Designing a minibinder for an LSM domain protein

The target is an LSM domain-containing protein from Mammaliicoccus sciuri.

Target sequence: MANQKQQPQKKKKTAQPPNAFYHFLKQTLKVKFMDGTIVTGKLISYTLYEIVLEVKSKNSEEVSRMIIMKQSIKWAREIINPESNTEEE

Starting binder, 90 residues: DEELSEAEFDRLLREAGASRAAYDLQSAIAAEMGMSAADFRRLYRLNIRYYRGEFNSPDDQRFLDANAGFGSRYVRYLLRKYGIEPDEDD

The site spans several target strands, which carry F33, I38, V39, T40, E50, M66, I67 and M69, and the loops holding D35, L48 and Y49. The binder meets it with helices and a tail. All complexes here are computer models, and every binding outcome is a prediction drawn from them, not a measurement.

Each mutant alters the binder and is compared with the incumbent, the best design so far, which stays unless a replacement is named.

What does L78→Q do in the binder's fourth helix, where the leucine rests against target M66?

Prediction: Binding is essentially unchanged. The glutamine still meets M66 and adds a hydrogen bond to the backbone of target I67, which may offset the cost of a polar group here.

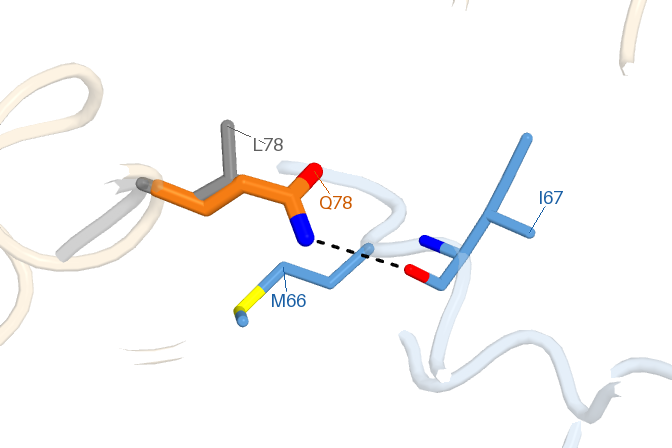
L78→Q beside target M66 and I67, with the old binder laid onto the new pose; old side chains are gray, new ones orange and target residues blue. Throughout, dashed lines are the polar contacts of just the one model drawn; the text counts only contacts that most of the models share.

What about L78→M, at the same contact with target M66?

Prediction: This mutant should bind about as well as the incumbent. The methionine only grazes M66, suggesting that close packing here matters little.

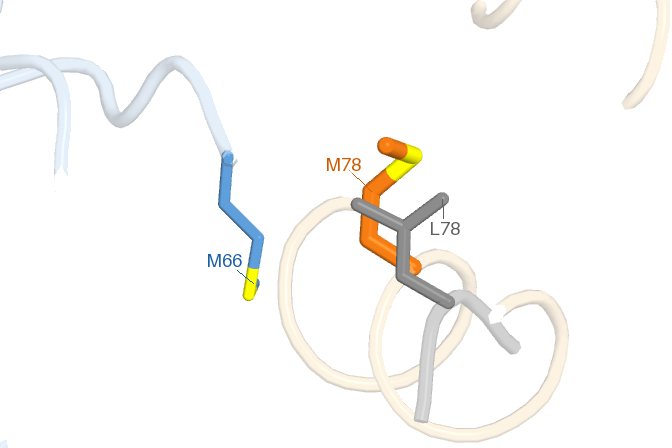
L78→M with target M66.

How does Y50→Q/Y74→I/D87→H fare? The tyrosines just brush target Q71 and I67, respectively, while D87 in the tail packs and pairs backbones with target I38 and hydrogen-bonds to T40.

Prediction: The mutant is predicted to diminish binding sharply, and no reliable complex emerges. Histidine may disturb the tail's pairing, but any of the changes could be responsible.

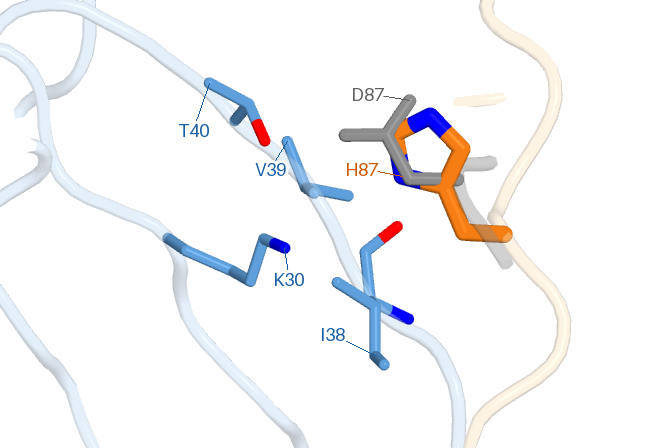
D87→H with target K30, I38, V39 and T40.

What comes of Q26→R/R76→I/L78→E? Q26, in the second helix, hydrogen-bonds to target E50 and lies on I67. R76 forms a salt bridge with target D35, and L78 meets M66.

Prediction: Modeled binding falls steeply, with no trustworthy placement of the binder. Removing the salt bridge while putting charges beside nonpolar target residues is a plausible cause.

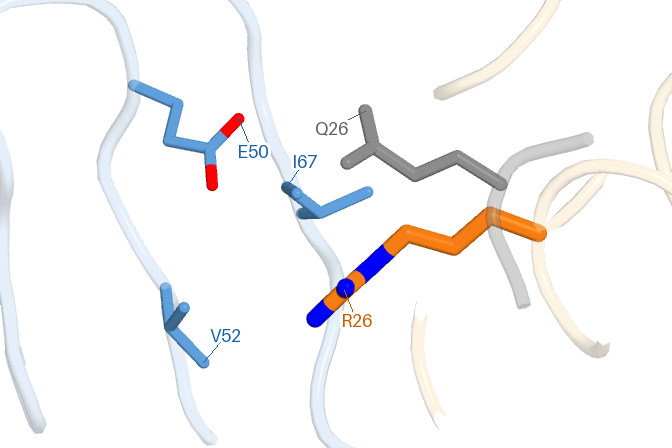
Q26→R with target E50, V52 and I67.

Does Y50→F matter, given that this third-helix tyrosine scarcely reaches target Q71?

Prediction: Binding holds level. The phenylalanine makes no lasting target contact, so the hydroxyl seems dispensable.

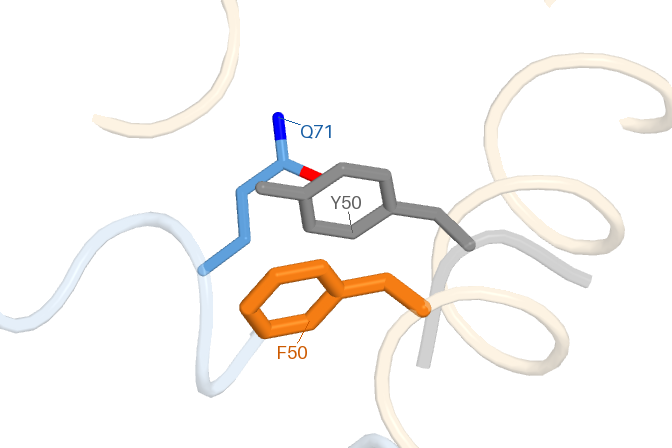
Y50→F with target Q71.

What follows from S72→L in the fourth helix, where the serine touches target D35?

Prediction: This change is predicted to boost binding, and the mutant becomes the incumbent. The leucine reaches target F33, M34, D35 and S72, probably filling nonpolar space that serine left open. Binder Y74 also gains a hydrogen bond to the backbone of target I67 and packs on M69.

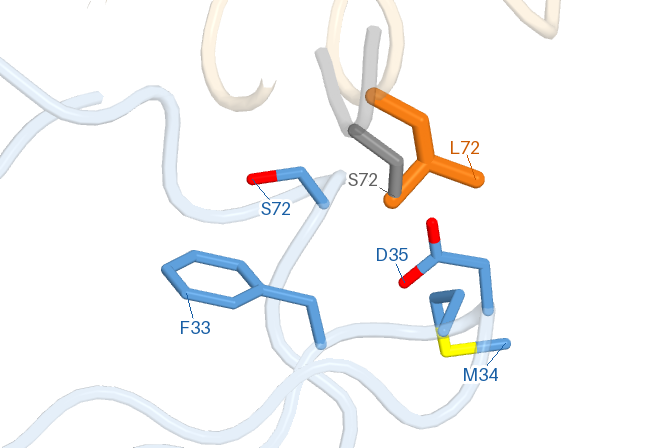
S72→L with target F33, M34, D35 and S72.

What is the effect of N47→Q/L79→I/D87→E? N47 lies against target Y49, L79 covers V39 and M66, and D87 holds I38 and T40.

Prediction: The combination is expected to diminish binding. Q47 trades target Y49 for a hydrogen bond to Q71, and I79 keeps only V39. E87 gains a salt bridge to target K30, but binder D90 loses its own, and the bond to T40's backbone goes. The losses apparently outweigh the gains, though no single change can be blamed.

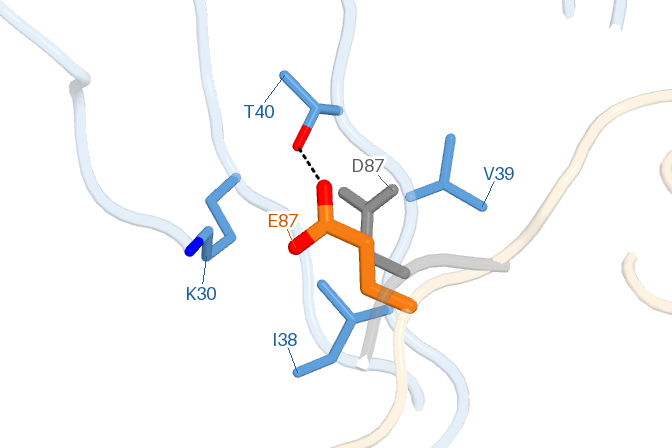
D87→E with target K30, I38, V39 and T40.

How does the binder respond to G17→N/Y44→M/I48→Y? G17 sits in a loop, just within reach of target T47. In the third helix, Y44 and I48 lean on target Y49, and Y44 hydrogen-bonds to E50.

Prediction: Computed binding drops heavily, leaving no dependable pose. Methionine cannot replace the tyrosine's hydroxyl, and a ring at 48 may crowd the target loop.

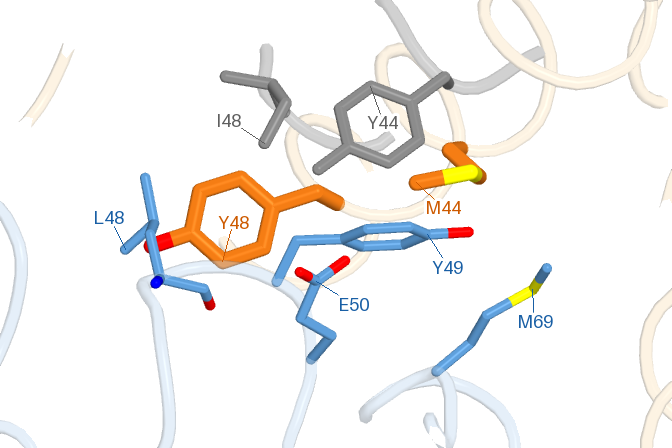
Y44→M/I48→Y, laid onto the earlier design's pose, with target L48, Y49, E50 and M69.

What happens with A18→V, at a loop residue that only skims target T47 and E50?

Prediction: On its own, this change is predicted to diminish binding greatly. Valine's contacts are just as faint, but binder A16 loses its backbone bond and packing with target L48, and binder Y44 leaves Y49. The branched side chain may distort the loop and displace its neighbors.

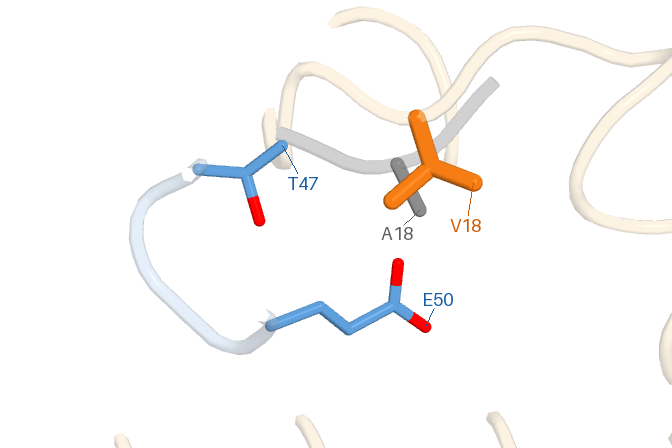
A18→V with target T47 and E50.

Where does A22→I/Q26→L/N47→Q lead? A22 hardly reaches target E50 and I67, Q26 bonds to E50 and lies on I67, and N47 meets Y49.

Prediction: Together they are predicted to boost binding, giving a new incumbent. I22 packs against target E50, L26 against E50 and I67, and Q47 against Y49 and Q71. Binder L25 now reaches target I67, while binder A16 shifts its hydrogen bond from L48 to Y49. Broader nonpolar coverage by the second helix may more than repay Q26's lost bond.

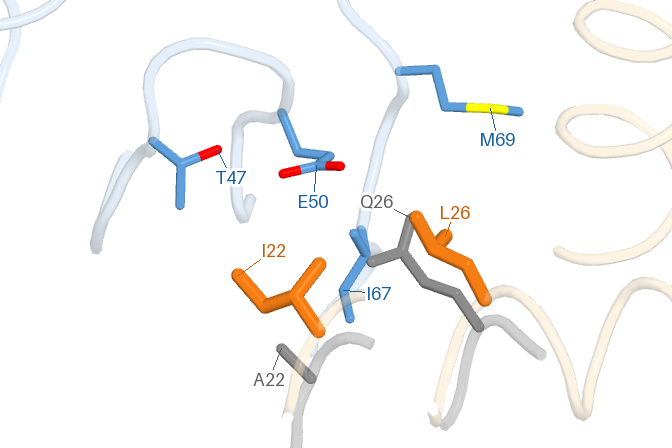
Q26→L/A22→I with target T47, E50, I67 and M69.

What about Y82→V/D87→A/D89→L? Y82 rests on target S64 and bonds through the backbone to S57, D87 holds I38 and T40, and D89 grazes I38.

Prediction: Binding is expected to diminish severely. V82 keeps target S64 but loses the S57 bond, A87 scarcely meets I38, and L89 finds no stable partner. Losing the tail's hydrogen bonds to the target strand is a likely contributor.

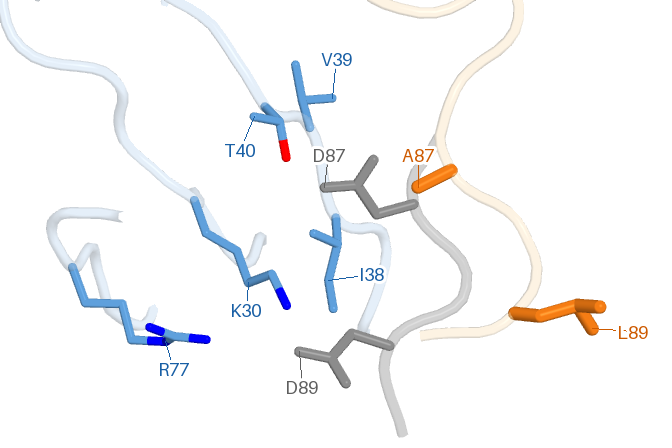
D87→A/D89→L with target K30, I38, V39, T40 and R77.

How does Y74→Q/L79→I/D87→T compare? Y74 bonds to the backbone of target I67 and packs on I67 and M69, L79 covers V39 and M66, and D87 holds I38 and T40.

Prediction: The trio is predicted to boost binding and takes over as incumbent. Q74 retains the backbone bond, and I79 keeps target V39. T87 preserves the pairing with I38 and bonds to both T40's side chain and its backbone. Binder L26 also reaches target M69, and binder I84 reaches V39. Threonine favors extended backbones and may steady the tail, though its share of the gain is unknown.

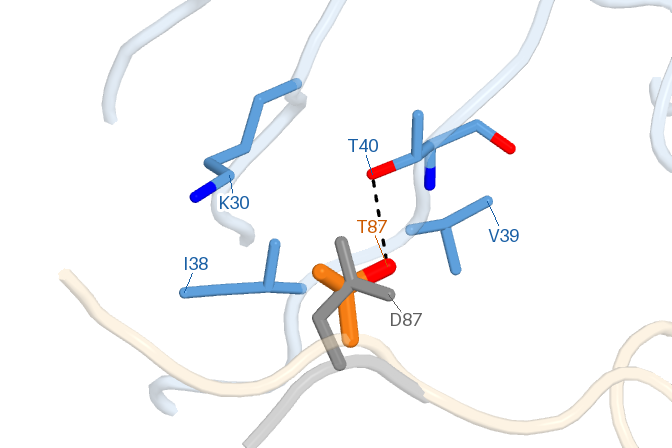
D87→T with target K30, I38, V39 and T40.

What results from I48→Y/F70→R/L72→T? I48 leans on target Y49, F70 on M69, and L72 on F33, M34, D35 and S72.

Prediction: A large loss of binding is computed. Y48 shifts onto target L48 and makes a backbone hydrogen bond with Y49, R70 barely reaches M69, and T72 retains only D35. Threonine's reach resembles the original serine's, so lost nonpolar packing probably contributes.

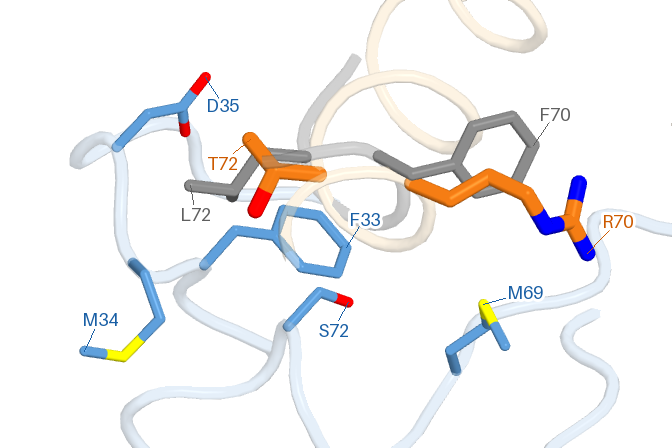
L72→T/F70→R with target F33, M34, D35, M69 and S72.

What does I22→F/I79→R/T87→E bring? I22 packs against target E50, I79 against V39, and T87 pairs with I38 and bonds to T40.

Prediction: The set is predicted to diminish binding drastically, and the binder cannot be placed with confidence. Arginine's charge may suit V39 poorly, and phenylalanine may be too bulky at 22.

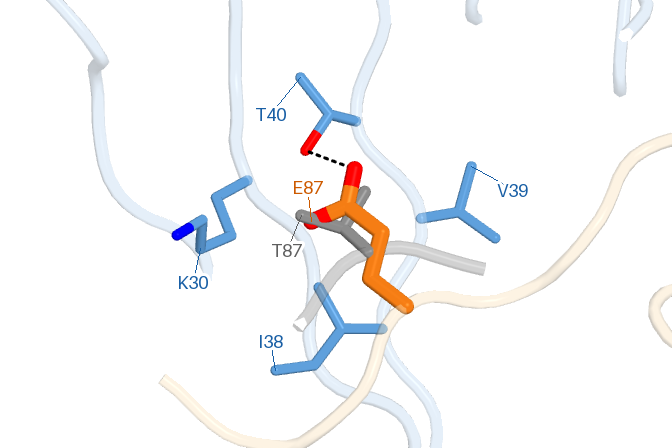
T87→E with target K30, I38, V39 and T40.

And L25→G/G71→A/E88→I? L25 lies on target I67, while G71 is only loosely in touch with M69 and S72, and E88 with K30 and I38.

Prediction: These changes should diminish binding. A71 gains packing on target M69 and Q71, but G25 nearly lets go of I67, and I88 just brushes G36. Binder Q74 also loses its backbone bond. Glycine may cost both nonpolar contact and helix stability.

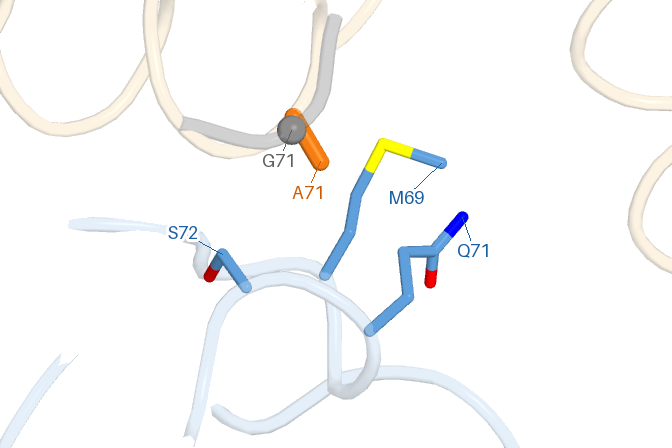
G71→A with target M69, Q71 and S72.

Does E15→D register, at a first-helix residue with no consistent target contact?

Prediction: Expected binding stays about the same. The aspartate keeps the charge and likewise has no steady partner.

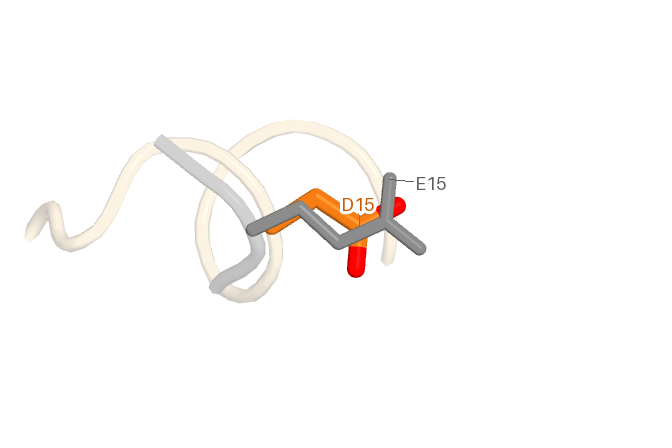
E15→D, with no target residue close enough to draw.

How about I48→M/Y50→H/L72→I? I48 leans on target Y49, Y50 has no lasting contact, and L72 meets F33, M34, D35 and S72.

Prediction: The mutant roughly matches the incumbent in modeled binding. M48 and I72 keep the same partners, and H50 remains free. Nonpolar side chains of similar size appear acceptable at 48 and 72.

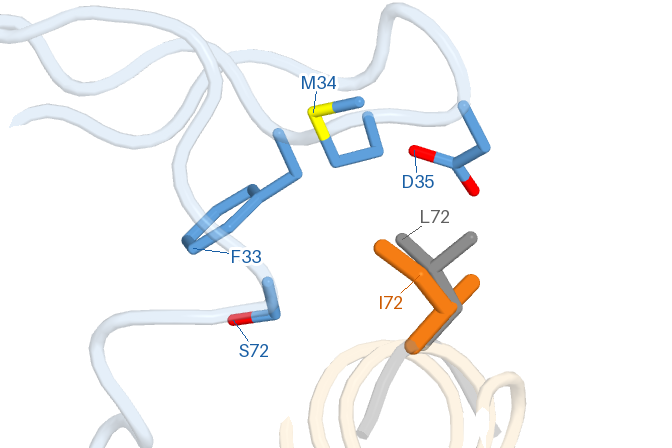
L72→I with target F33, M34, D35 and S72.

What is the result of G71→A/L78→Q/T87→E? G71 skims target M69 and S72, L78 rests on M66, and T87 holds I38 and T40.

Prediction: Binding is neither boosted nor diminished appreciably. A71 packs on target M69 and Q71, and Q78 keeps M66 while bonding to I67's backbone, a bond that binder Q74 loses. E87 stays paired with I38 but releases T40. Gains and losses seem to balance, so alanine at 71 and glutamate at 87 are unlikely to explain the earlier setbacks alone.

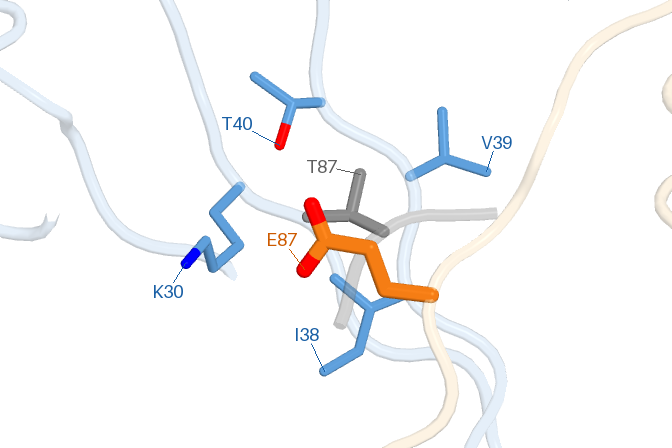
T87→E with target K30, I38, V39 and T40.

The best design carries A22→I/Q26→L/N47→Q/S72→L/Y74→Q/L79→I/D87→T. It is predicted to bind far better than the starting binder, with a confidently modeled interface.

Final sequence: DEELSEAEFDRLLREAGASRAIYDLLSAIAAEMGMSAADFRRLYRLQIRYYRGEFNSPDDQRFLDANAGFGLRQVRYLIRKYGIEPTEDD

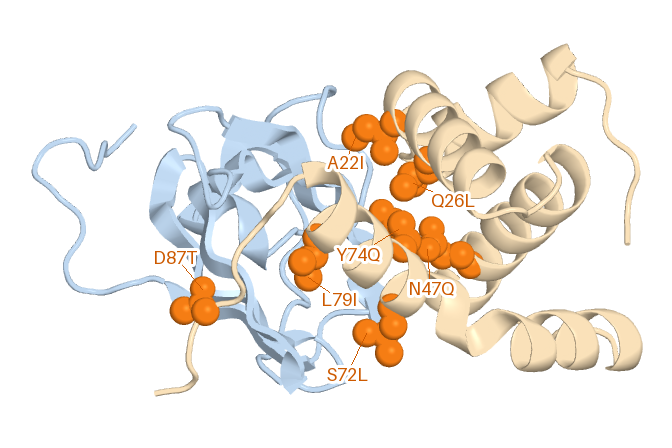
The whole final complex, with the target pale blue, the binder pale orange and side chains that differ from the start as orange spheres.

For this target, the predictions favor leucine or isoleucine at binder position 72, against target F33 and M34. This is the only gain traced to a single change. They also favor aliphatic side chains at 22, 25 and 26 over target E50, I67 and M69, and at 79 against V39. In the best design, binder I48 and Y51 flank target Y49, Y44 bonds to E50, F70 covers M69, and R76 pairs with D35.

The predictions also favor a tail whose backbone pairs with target I38, with threonine at 87 bonding to T40. Binder positions 15, 50 and 78 tolerate some substitution. The clearest thing to avoid is valine in place of A18. Less certain, because they came with other changes, are the warnings against tyrosine at 48, glycine at 25, threonine at 72, alanine or histidine at 87, and arginine at 26, 70 or 79.